Side-chain replacements in an antibody Fv directed at a molybdopterin synthase subunit

The target is the molybdopterin synthase sulfur carrier subunit from Blastopirellula: MARNNPMQIIIPTSLRSSAEGNSDIDVDAASVAEALEKAFVQFPDLKHSLMDDAGMLRSHINLFVNDRNIRNLDGDATKLGAGDELLILGALAGG

The starting antibody Fv is: VH: DVQLQESGPSLVKPSQTLSLTCSVTGDSIIFDKWSWIRKFPGNRLEYMGYVRIFDMIYYNPSLKSRISITRDTSKNQYYLDLNSVTTEDTATYYCANLISGYWGQGTLVTVSA VL: DIVLTQSPATLSVTPGNSVSLSCRASQSVRARLHWYQQKSHESPRLLIKAASHRLSGIPSRFSGSGSGTDFTLSINSVETEDFGMYFCQQSRDENSTFGGGTKLEIK

In silico complex, binder last:
Amino acid sequence: MARNNPMQIIIPTSLRSSAEGNSDIDVDAASVAEALEKAFVQFPDLKHSLMDDAGMLRSHINLFVNDRNIRNLDGDATKLGAGDELLILGALAGG
Amino acid sequence: DVQLQESGPSLVKPSQTLSLTCSVTGDSIIFDKWSWIRKFPGNRLEYMGYVRIFDMIYYNPSLKSRISITRDTSKNQYYLDLNSVTTEDTATYYCANLISGYWGQGTLVTVSA
Amino acid sequence: DIVLTQSPATLSVTPGNSVSLSCRASQSVRARLHWYQQKSHESPRLLIKAASHRLSGIPSRFSGSGSGTDFTLSINSVETEDFGMYFCQQSRDENSTFGGGTKLEIK
């Protein structure tokens, strides 16, 4: 399999300090779980911002693959292809 | 089987607003980025901007004071408004979803007195 | 803005021969570089996304390579339907940009 499956993770402004100021990062990943794992290797502080102590995504964090909420897909097993976008957004209510 | 189709005037006078509609079938415009791109005489392509989920928008800084991109999800249409046009805005205008690679057929808009 | 410089501007080729088209970025676009074909009076057609990923339905004679600033679209054994314009496009930042194009024409 080609190891050239780059996709991007979009970091909301509130979390950019946990990603060394980056507004987005590239990872080579075929699933949301793999993308997050690789992002956390690069930016360990991002893991603390996104995950709770039990290793679950914090309840106010929503993930979108090409604007589709992964809760309506296969969750963290959702497949990713080259050029796909994983958008991280925070709290839904009150903004 | 996604299809995009541009519609609007082919001739616009200088200082007027250029308004185009993109009608989308085969997919919902609620999701993904829905873009406008134009091609000038001489084959130069310029990315103009997009609209996406929650009506989030991006505009090319060179156009930011003149451009508006909006959508109507009930009609599955999105729109381009470009204010205060000049002859330099003469181009073929395309609507496109750049992630999926689907483009409309393009519509030539001439800006002329 | 990230400038994409395509070379050559025009490439004349006899059908059956192979060609390579170059796209050079003014700064790294990582792998976020895409290739389009546009024939006269047609819409752009996405061939390759993310430098090397050929889309479904695109003939295997098309391939892409490169990362960072230097990218190549290769066409192995050019066919008559391949003549037309080829553009690269970067999506590294939200202000996407396109190259000036390479015209592939019959020799």
């Amino acid at each position: 399999m080609a190891r050239n499956n780059p996709m991007q993770i979009i970091i909301p402004t509130s979390l950019r300090s946990s990603a060394e100021g980056n507004s987005d990062i590239d990872v080579d990943a075929a699933s949301v779980a793999e993308a997050l794992e690789k992002a956390f290797v690069q930016f360990p502080d991002l893991k603390h911002s996104l995950m709770d102590d039990a290793g679950m995504l914090r309840s106010h964090i929503n993930l979108f693959v090409n604007d589709r909420n992964i809760r309506n897909l296969d969750g963290d097993a959702t497949k990713l292809g080259a050029g796909d976008e994983l958008l991280i957004l925070g709290a839904l209510a009150g903004g | 089987d996604v299809q995009l189709q541009e519609s609007g005037p082919s001739l616009v006078k200088p200082s007027q607003t250029l308004s185009l509609t993109c009608s989308v079938t085969g997919d919902s415009i609620i999701f993904d980025k829905w873009s406008w791109i134009r091609k000038f005489p001489g084959n130069r392509l310029e990315y103009m901007g997009y609209v996406r989920i929650f009506d989030m928008i991006y505009y090319n800084p060179s156009l930011k004071s003149r451009i508006s991109i909006t959508r109507d999800t009930s009609k599955n249409q999105y729109y381009l408004d470009l204010n205060s046009v000049t002859t330099e805005d003469t181009a073929t205008y395309y609507c496109a979803n750049l992630i999926s690679g689907y483009w409309g057929q393009g519509t030539l808009v001439t800006v002329s007195a | 803005d990230i400038v994409l410089t395509q070379s050559p501007a025009t490439l004349s080729v006899t059908p059956g021969n192979s060609v390579s088209l170059s796209c050079r970025a003014s700064q790294s676009v990582r792998a976020r570089l895409h290739w389009y074909q546009q024939k006269s009076h047609e819409s752009p057609r996405l061939l390759i996304k993310a430098a090397s990923h050929r889309l479904s339905g695109i003939p295997s004679r098309f391939s892409g390579s490169g990362s960072g600033t230097d990218f190549t679209l290769s066409i192995n054994s050019v066919e008559t339907e391949d003549f037309g314009m080829y553009f690269c496009q970067q999506s590294r930042d939200e202000n996407s940009t396109f190259g000036g194009g390479t015209k592939l024409e019959i020799k």

Numbering is sequential along each chain, and antibody residues are marked heavy or light. The target site combines acidic residues (D24, D26, D67, D84, E85), the basic loop residue R68 and a hydrophobic strand surface (F64, L87, L89). Initially, heavy R52 forms salt bridges with target D67 and E85, heavy K33 with E85, and heavy D27 and D32 with R68. Heavy I53 and F54 cover target F64, while light R30, R32 and R92 engage the D24/D26 patch.

All structures and binding outcomes here are computational predictions, not measurements. Each step is compared with the baseline, the best design up to that point.

Step 1. Light K to V at position 49 leaves predicted binding unchanged. This framework position goes from grazing target A82 to resting against it, without evident benefit, and the baseline keeps lysine.

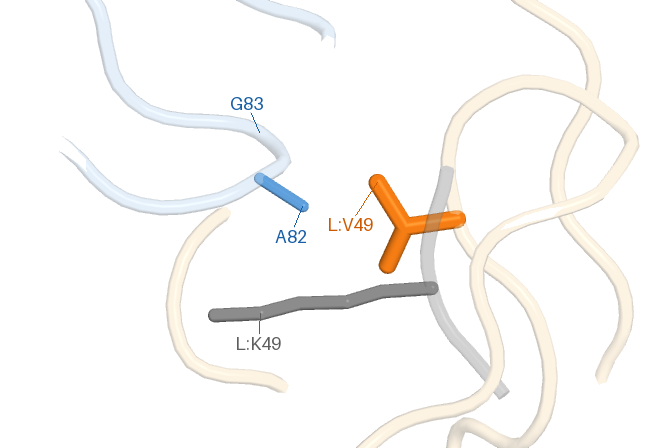
Light K to V at position 49, with the old side chain gray, the new one orange, and target A82 and G83 blue. In every panel, a dashed line is a polar contact in that particular model; some don't hold up in repeat predictions, and the text doesn't count them.

Step 2. Light S to G at position 52 is neutral in the calculation and is not kept. The CDR-L2 serine only brushes target N4, and glycine makes no lasting contact, so there appears to be little to lose.

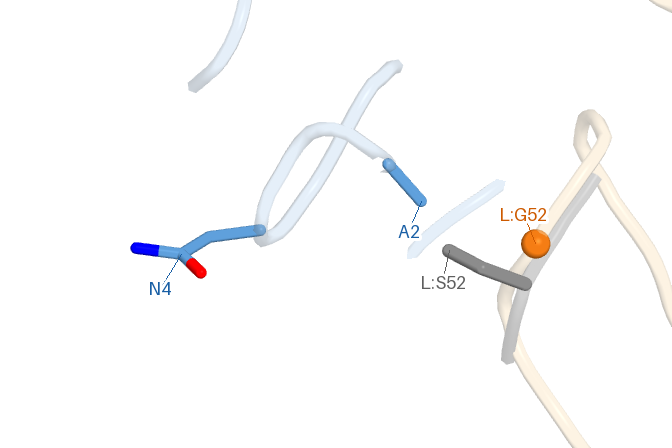
Light S to G at position 52, near target A2 and N4.

Step 3. Heavy D to N at position 32, with heavy R to Q at position 52, is predicted to weaken binding. The neutral amides remove the charges that pair heavy D32 with target R68 and heavy R52 with target D67 and E85. The variant cannot be placed reliably, and the two effects cannot be separated.

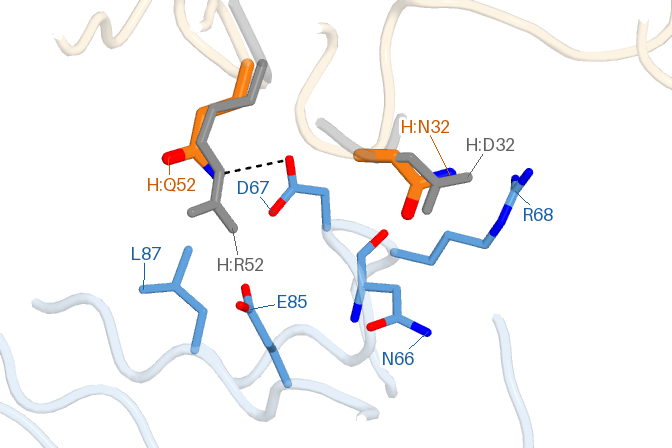
Heavy D to N at position 32 and R to Q at position 52, with target N66, D67, R68, E85 and L87.

Step 4. With heavy R to A at position 52 alone, the modelled interaction gets much weaker. Alanine has neither the reach nor the charge to bridge target D67 and E85, and no dependable binding geometry emerges. This CDR-H2 arginine appears to be an anchor.

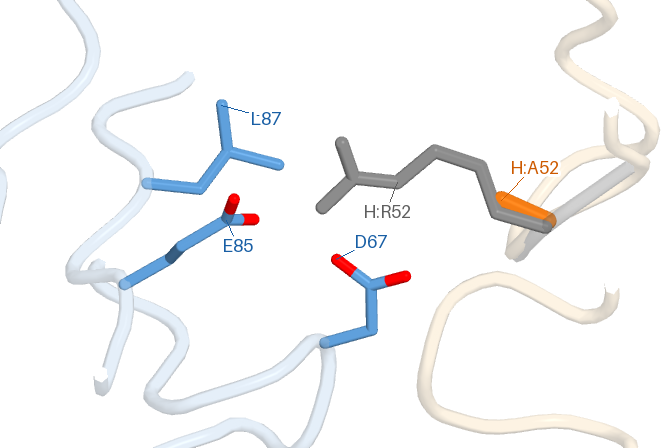
Heavy R to A at position 52, with target D67, E85 and L87.

Step 5. Heavy D to E at position 27 and light S to M at position 52 together leave expected affinity about the same. Glutamate preserves the salt bridge to target R68, and methionine lies more fully against target N4 than serine does. Neither is carried forward.

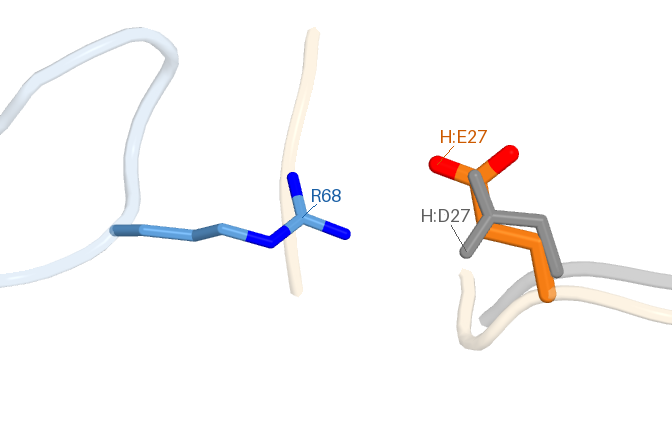
Heavy D to E at position 27, beside target R68.

Step 6. Heavy F to N at position 31 is predicted to strengthen binding and enters the baseline. In CDR-H1, phenylalanine lies against target D67 and R68, whereas asparagine contacts R68 alone. Heavy R52 gains packing against target D67, and heavy I99 against E85, while heavy D32 loses its backbone hydrogen bond to D67. A small polar residue may suit this charged loop better than a ring.

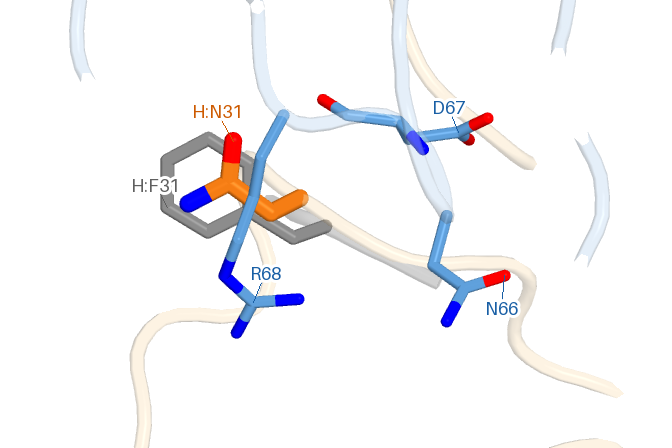
Heavy F to N at position 31, with target N66, D67 and R68.

Step 7. Heavy N to K at position 31, combined with heavy I to N at position 99, is disfavored by the calculation. Lysine contacts target D67 and R68, bringing its positive charge close to the arginine. Heavy N99 trades isoleucine's packing against target E85 for glancing contacts with N66, G83 and D84. Either change could be responsible.

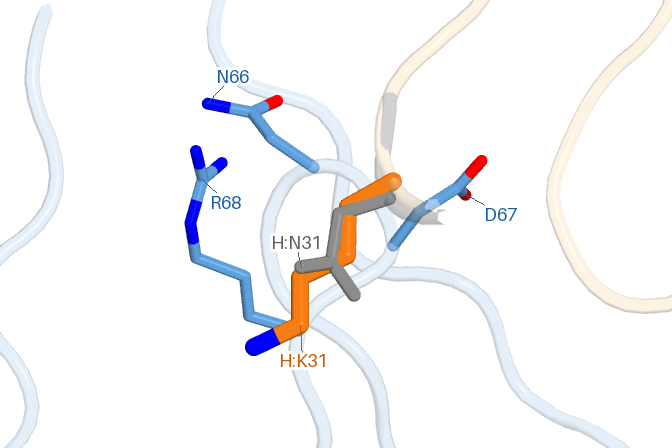
Heavy N to K at position 31, with target N66, D67 and R68.

Step 8. Light R to K at position 32 is expected to reduce affinity. The CDR-L1 lysine keeps the contact with target Q8 and the salt bridge to D26, but loses the bridge to D24. Heavy I99 also loses its packing against target E85. Positive charge alone apparently does not substitute for arginine here.

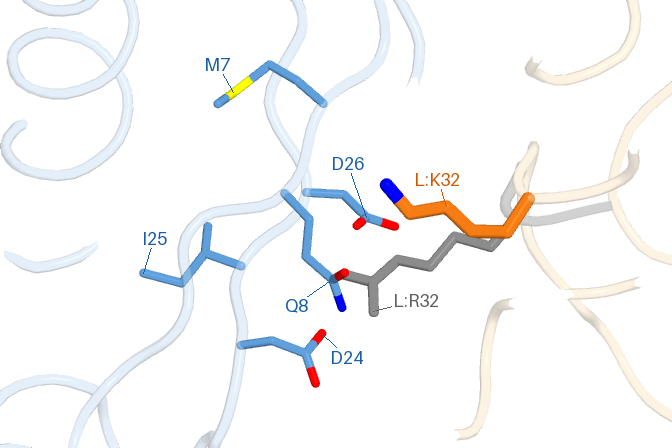
Light R to K at position 32, with target Q8, D24 and D26.

Step 9. With heavy D to G at position 32 and heavy I to R at position 99, predicted binding is unchanged. Glycine gives up the salt bridge to target R68 and a backbone hydrogen bond with N66, bonding to D67 instead. Arginine hydrogen-bonds to target N66 and replaces packing against E85 with a salt bridge. Gains and losses may cancel, and the baseline stands.

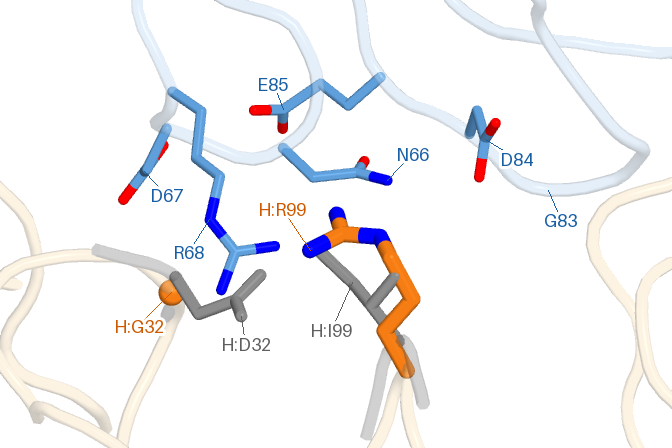
Heavy I to R at position 99 and D to G at position 32, with target N66, D67, R68, D84 and E85.

Step 10. Heavy N to Y at position 31 makes the modelled interaction weaker. Like the original phenylalanine, tyrosine lies across target D67 and R68. The heavy D32 backbone bond to D67 returns, and heavy I99 loses its packing against E85. This reversal of step 6 suggests that bulk is unwelcome here.

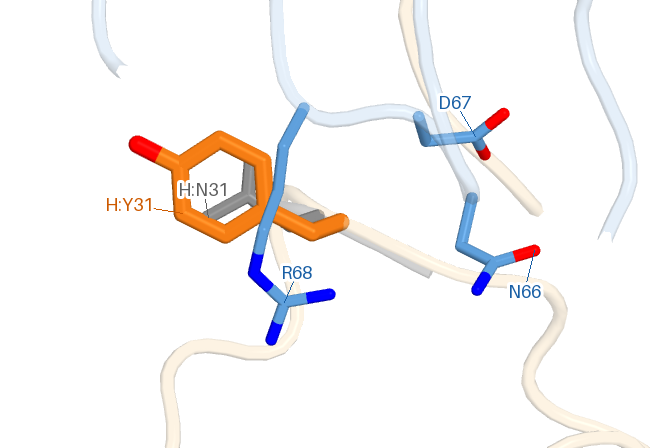
Heavy N to Y at position 31, with target N66, D67 and R68.

Step 11. Heavy R to H at position 52 is strongly disfavored by the calculation. No reliable arrangement of the complex is found. Histidine, shorter and mostly uncharged, probably cannot reproduce arginine's salt bridges to target D67 and E85.

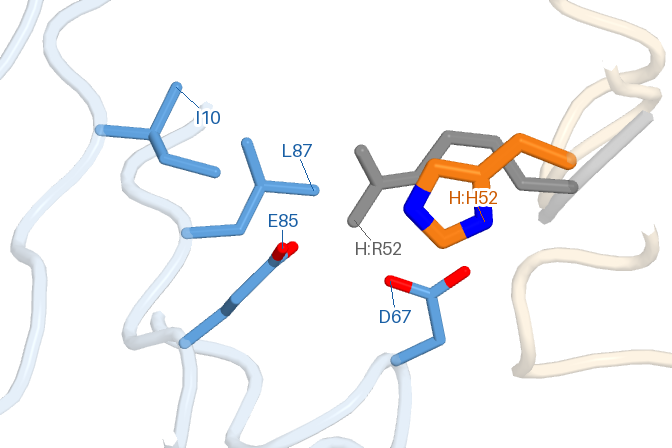
Heavy R to H at position 52, superposed on the baseline pose, with target I10, D67, E85 and L87.

Step 12. Light A to Y at position 50 has no appreciable effect on predicted binding. Contact shifts from target A82 to P6 and G83, so this part of CDR-L2 seems to accommodate a ring without profiting from it. Alanine stays.

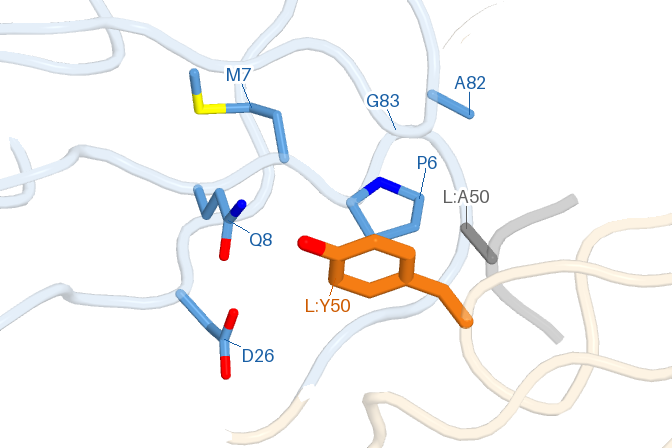
Light A to Y at position 50, with target P6, A82 and G83.

Step 13. After heavy R to S at position 52, predicted binding is greatly reduced. The antibody's placement is again uncertain. A small hydroxyl side chain appears no more able than alanine or histidine to hold target D67 and E85.

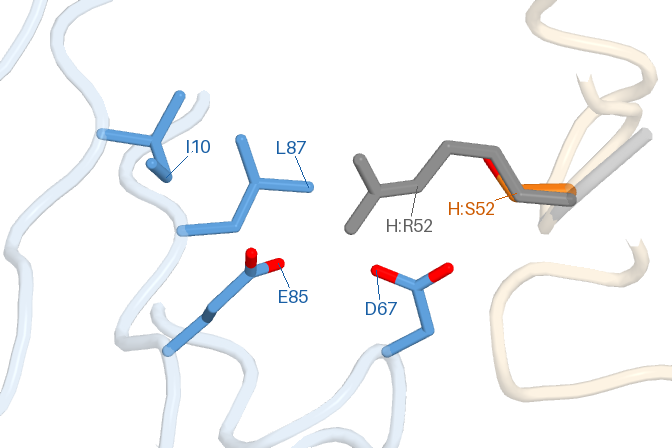
Heavy R to S at position 52, with target I10, D67, E85 and L87.

Step 14. Heavy D to S at position 27 and light R to H at position 32 leave the modelled interaction about as strong, and neither is kept. Serine loses the salt bridge to target R68. Histidine still contacts target Q8, but exchanges the D24 and D26 salt bridges for packing and a hydrogen bond with D26. The contacts do not explain why this pair is tolerated when lysine in step 8 is not.

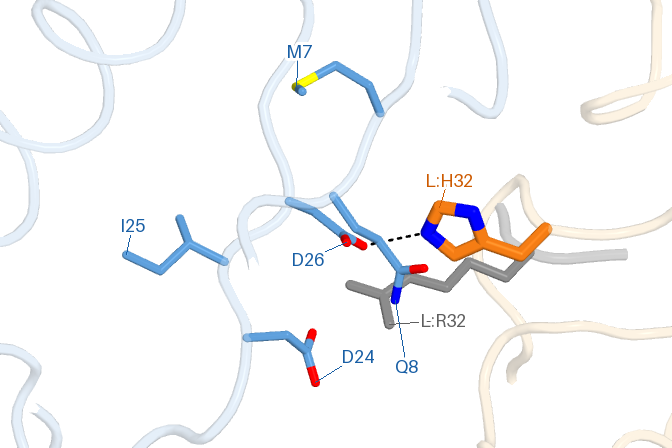
Light R to H at position 32, with target Q8, D24 and D26.

Step 15. Light A to V at position 31 is neither favored nor disfavored by the calculation. Alanine skims target P6 and D26, while valine sits against P6. The added nonpolar contact seems too modest to matter, and the baseline is retained.

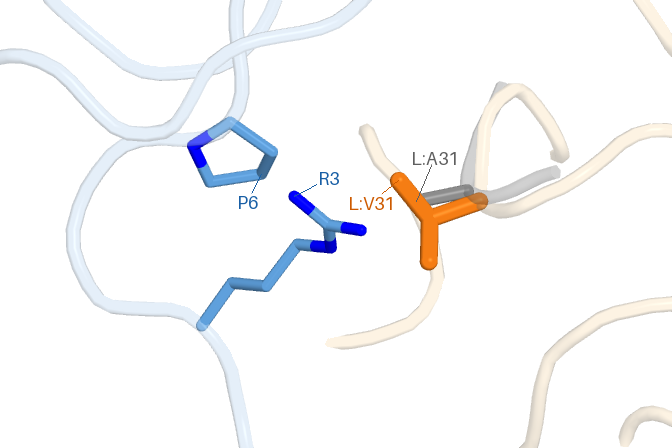
Light A to V at position 31, with target R3 and P6.

Step 16. Heavy I to R at position 53 is expected to reduce affinity sharply. Isoleucine rests against target F64 and D67, with a backbone hydrogen bond to D67, whereas the variant has no well-defined bound position. A long, charged side chain probably fits poorly against the aromatic surface, despite the nearby aspartate.

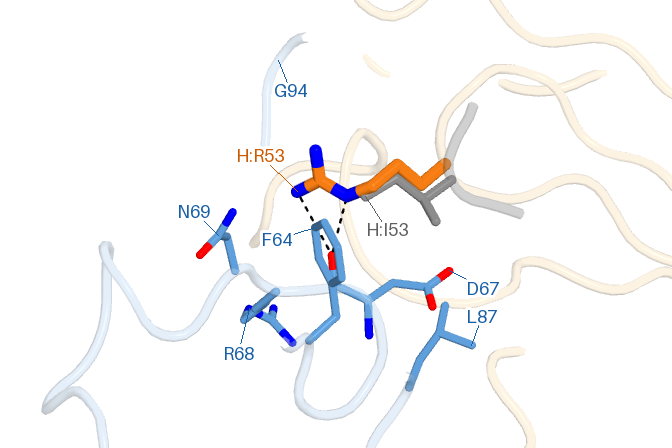
Heavy I to R at position 53, with target F64, D67, R68 and L87.

Step 17. With heavy I to R at position 99 alone, predicted binding is improved, and the replacement joins the baseline. Where isoleucine leans on target E85, the CDR-H3 arginine forms a salt bridge with D84 and both contacts and hydrogen-bonds to N66. Heavy R52 loses its packing against target D67, which gains contact with heavy N31 and a backbone hydrogen bond from heavy D32. The comparison with step 9 suggests that glycine at heavy 32 offsets the arginine's benefit.

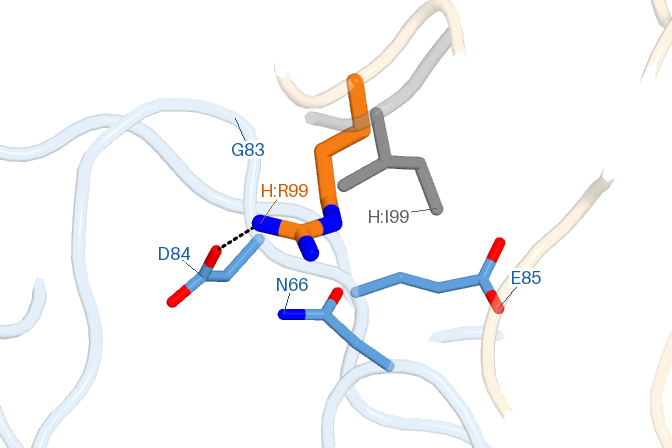
Heavy I to R at position 99, with target N66, G83, D84 and E85.

Step 18. Heavy I to E at position 30, with light A to F at position 31, is expected to enhance affinity, and both are kept. Neither residue at heavy 30 makes a persistent target contact. Light F31 lies against target R3, where alanine only grazes R3 and D26. An aromatic ring can pair favorably with arginine, but neither replacement is tested alone, so the gain belongs to the pair.

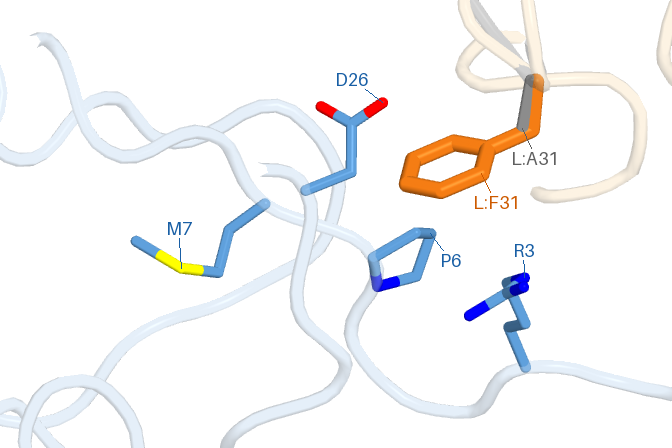
Light A to F at position 31, with target R3, P6, M7 and D26.

The best design overall comes from step 18 and carries heavy E30, N31 and R99 and light F31. It has a confidently modelled interface and is predicted to bind far more strongly than the starting Fv.

Its sequence is: VH: DVQLQESGPSLVKPSQTLSLTCSVTGDSIENDKWSWIRKFPGNRLEYMGYVRIFDMIYYNPSLKSRISITRDTSKNQYYLDLNSVTTEDTATYYCANLRSGYWGQGTLVTVSA VL: DIVLTQSPATLSVTPGNSVSLSCRASQSVRFRLHWYQQKSHESPRLLIKAASHRLSGIPSRFSGSGSGTDFTLSINSVETEDFGMYFCQQSRDENSTFGGGTKLEIK

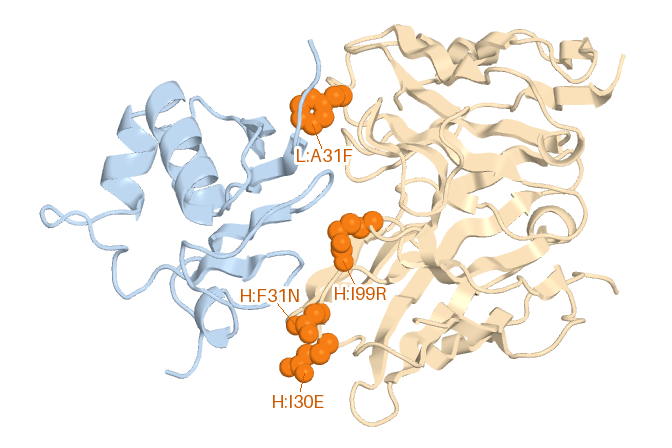
The final complex, with the target pale blue, the antibody pale orange and side chains that differ from the start as orange spheres.

The predictions favor a binder anchored by CDR-H2, with arginine at heavy 52 bridging target D67 and E85, and a hydrophobic residue at heavy 53 against F64. They also favor arginine at heavy 99 near target N66 and D84, accompanied by aspartate rather than glycine at heavy 32, and a small, neutral, polar residue at heavy 31 beside R68. Light F31, against target R3, is favored together with heavy E30. Heavy K33 and F54 and light R30 and R92 keep their contacts, but their importance is untested.

The calculation disfavors shorter, uncharged residues at heavy 52, arginine at heavy 53, aromatic rings at heavy 31 and lysine in place of light R32. The replacements tried at light 49, 50 and 52 make little predicted difference, even when they add contact.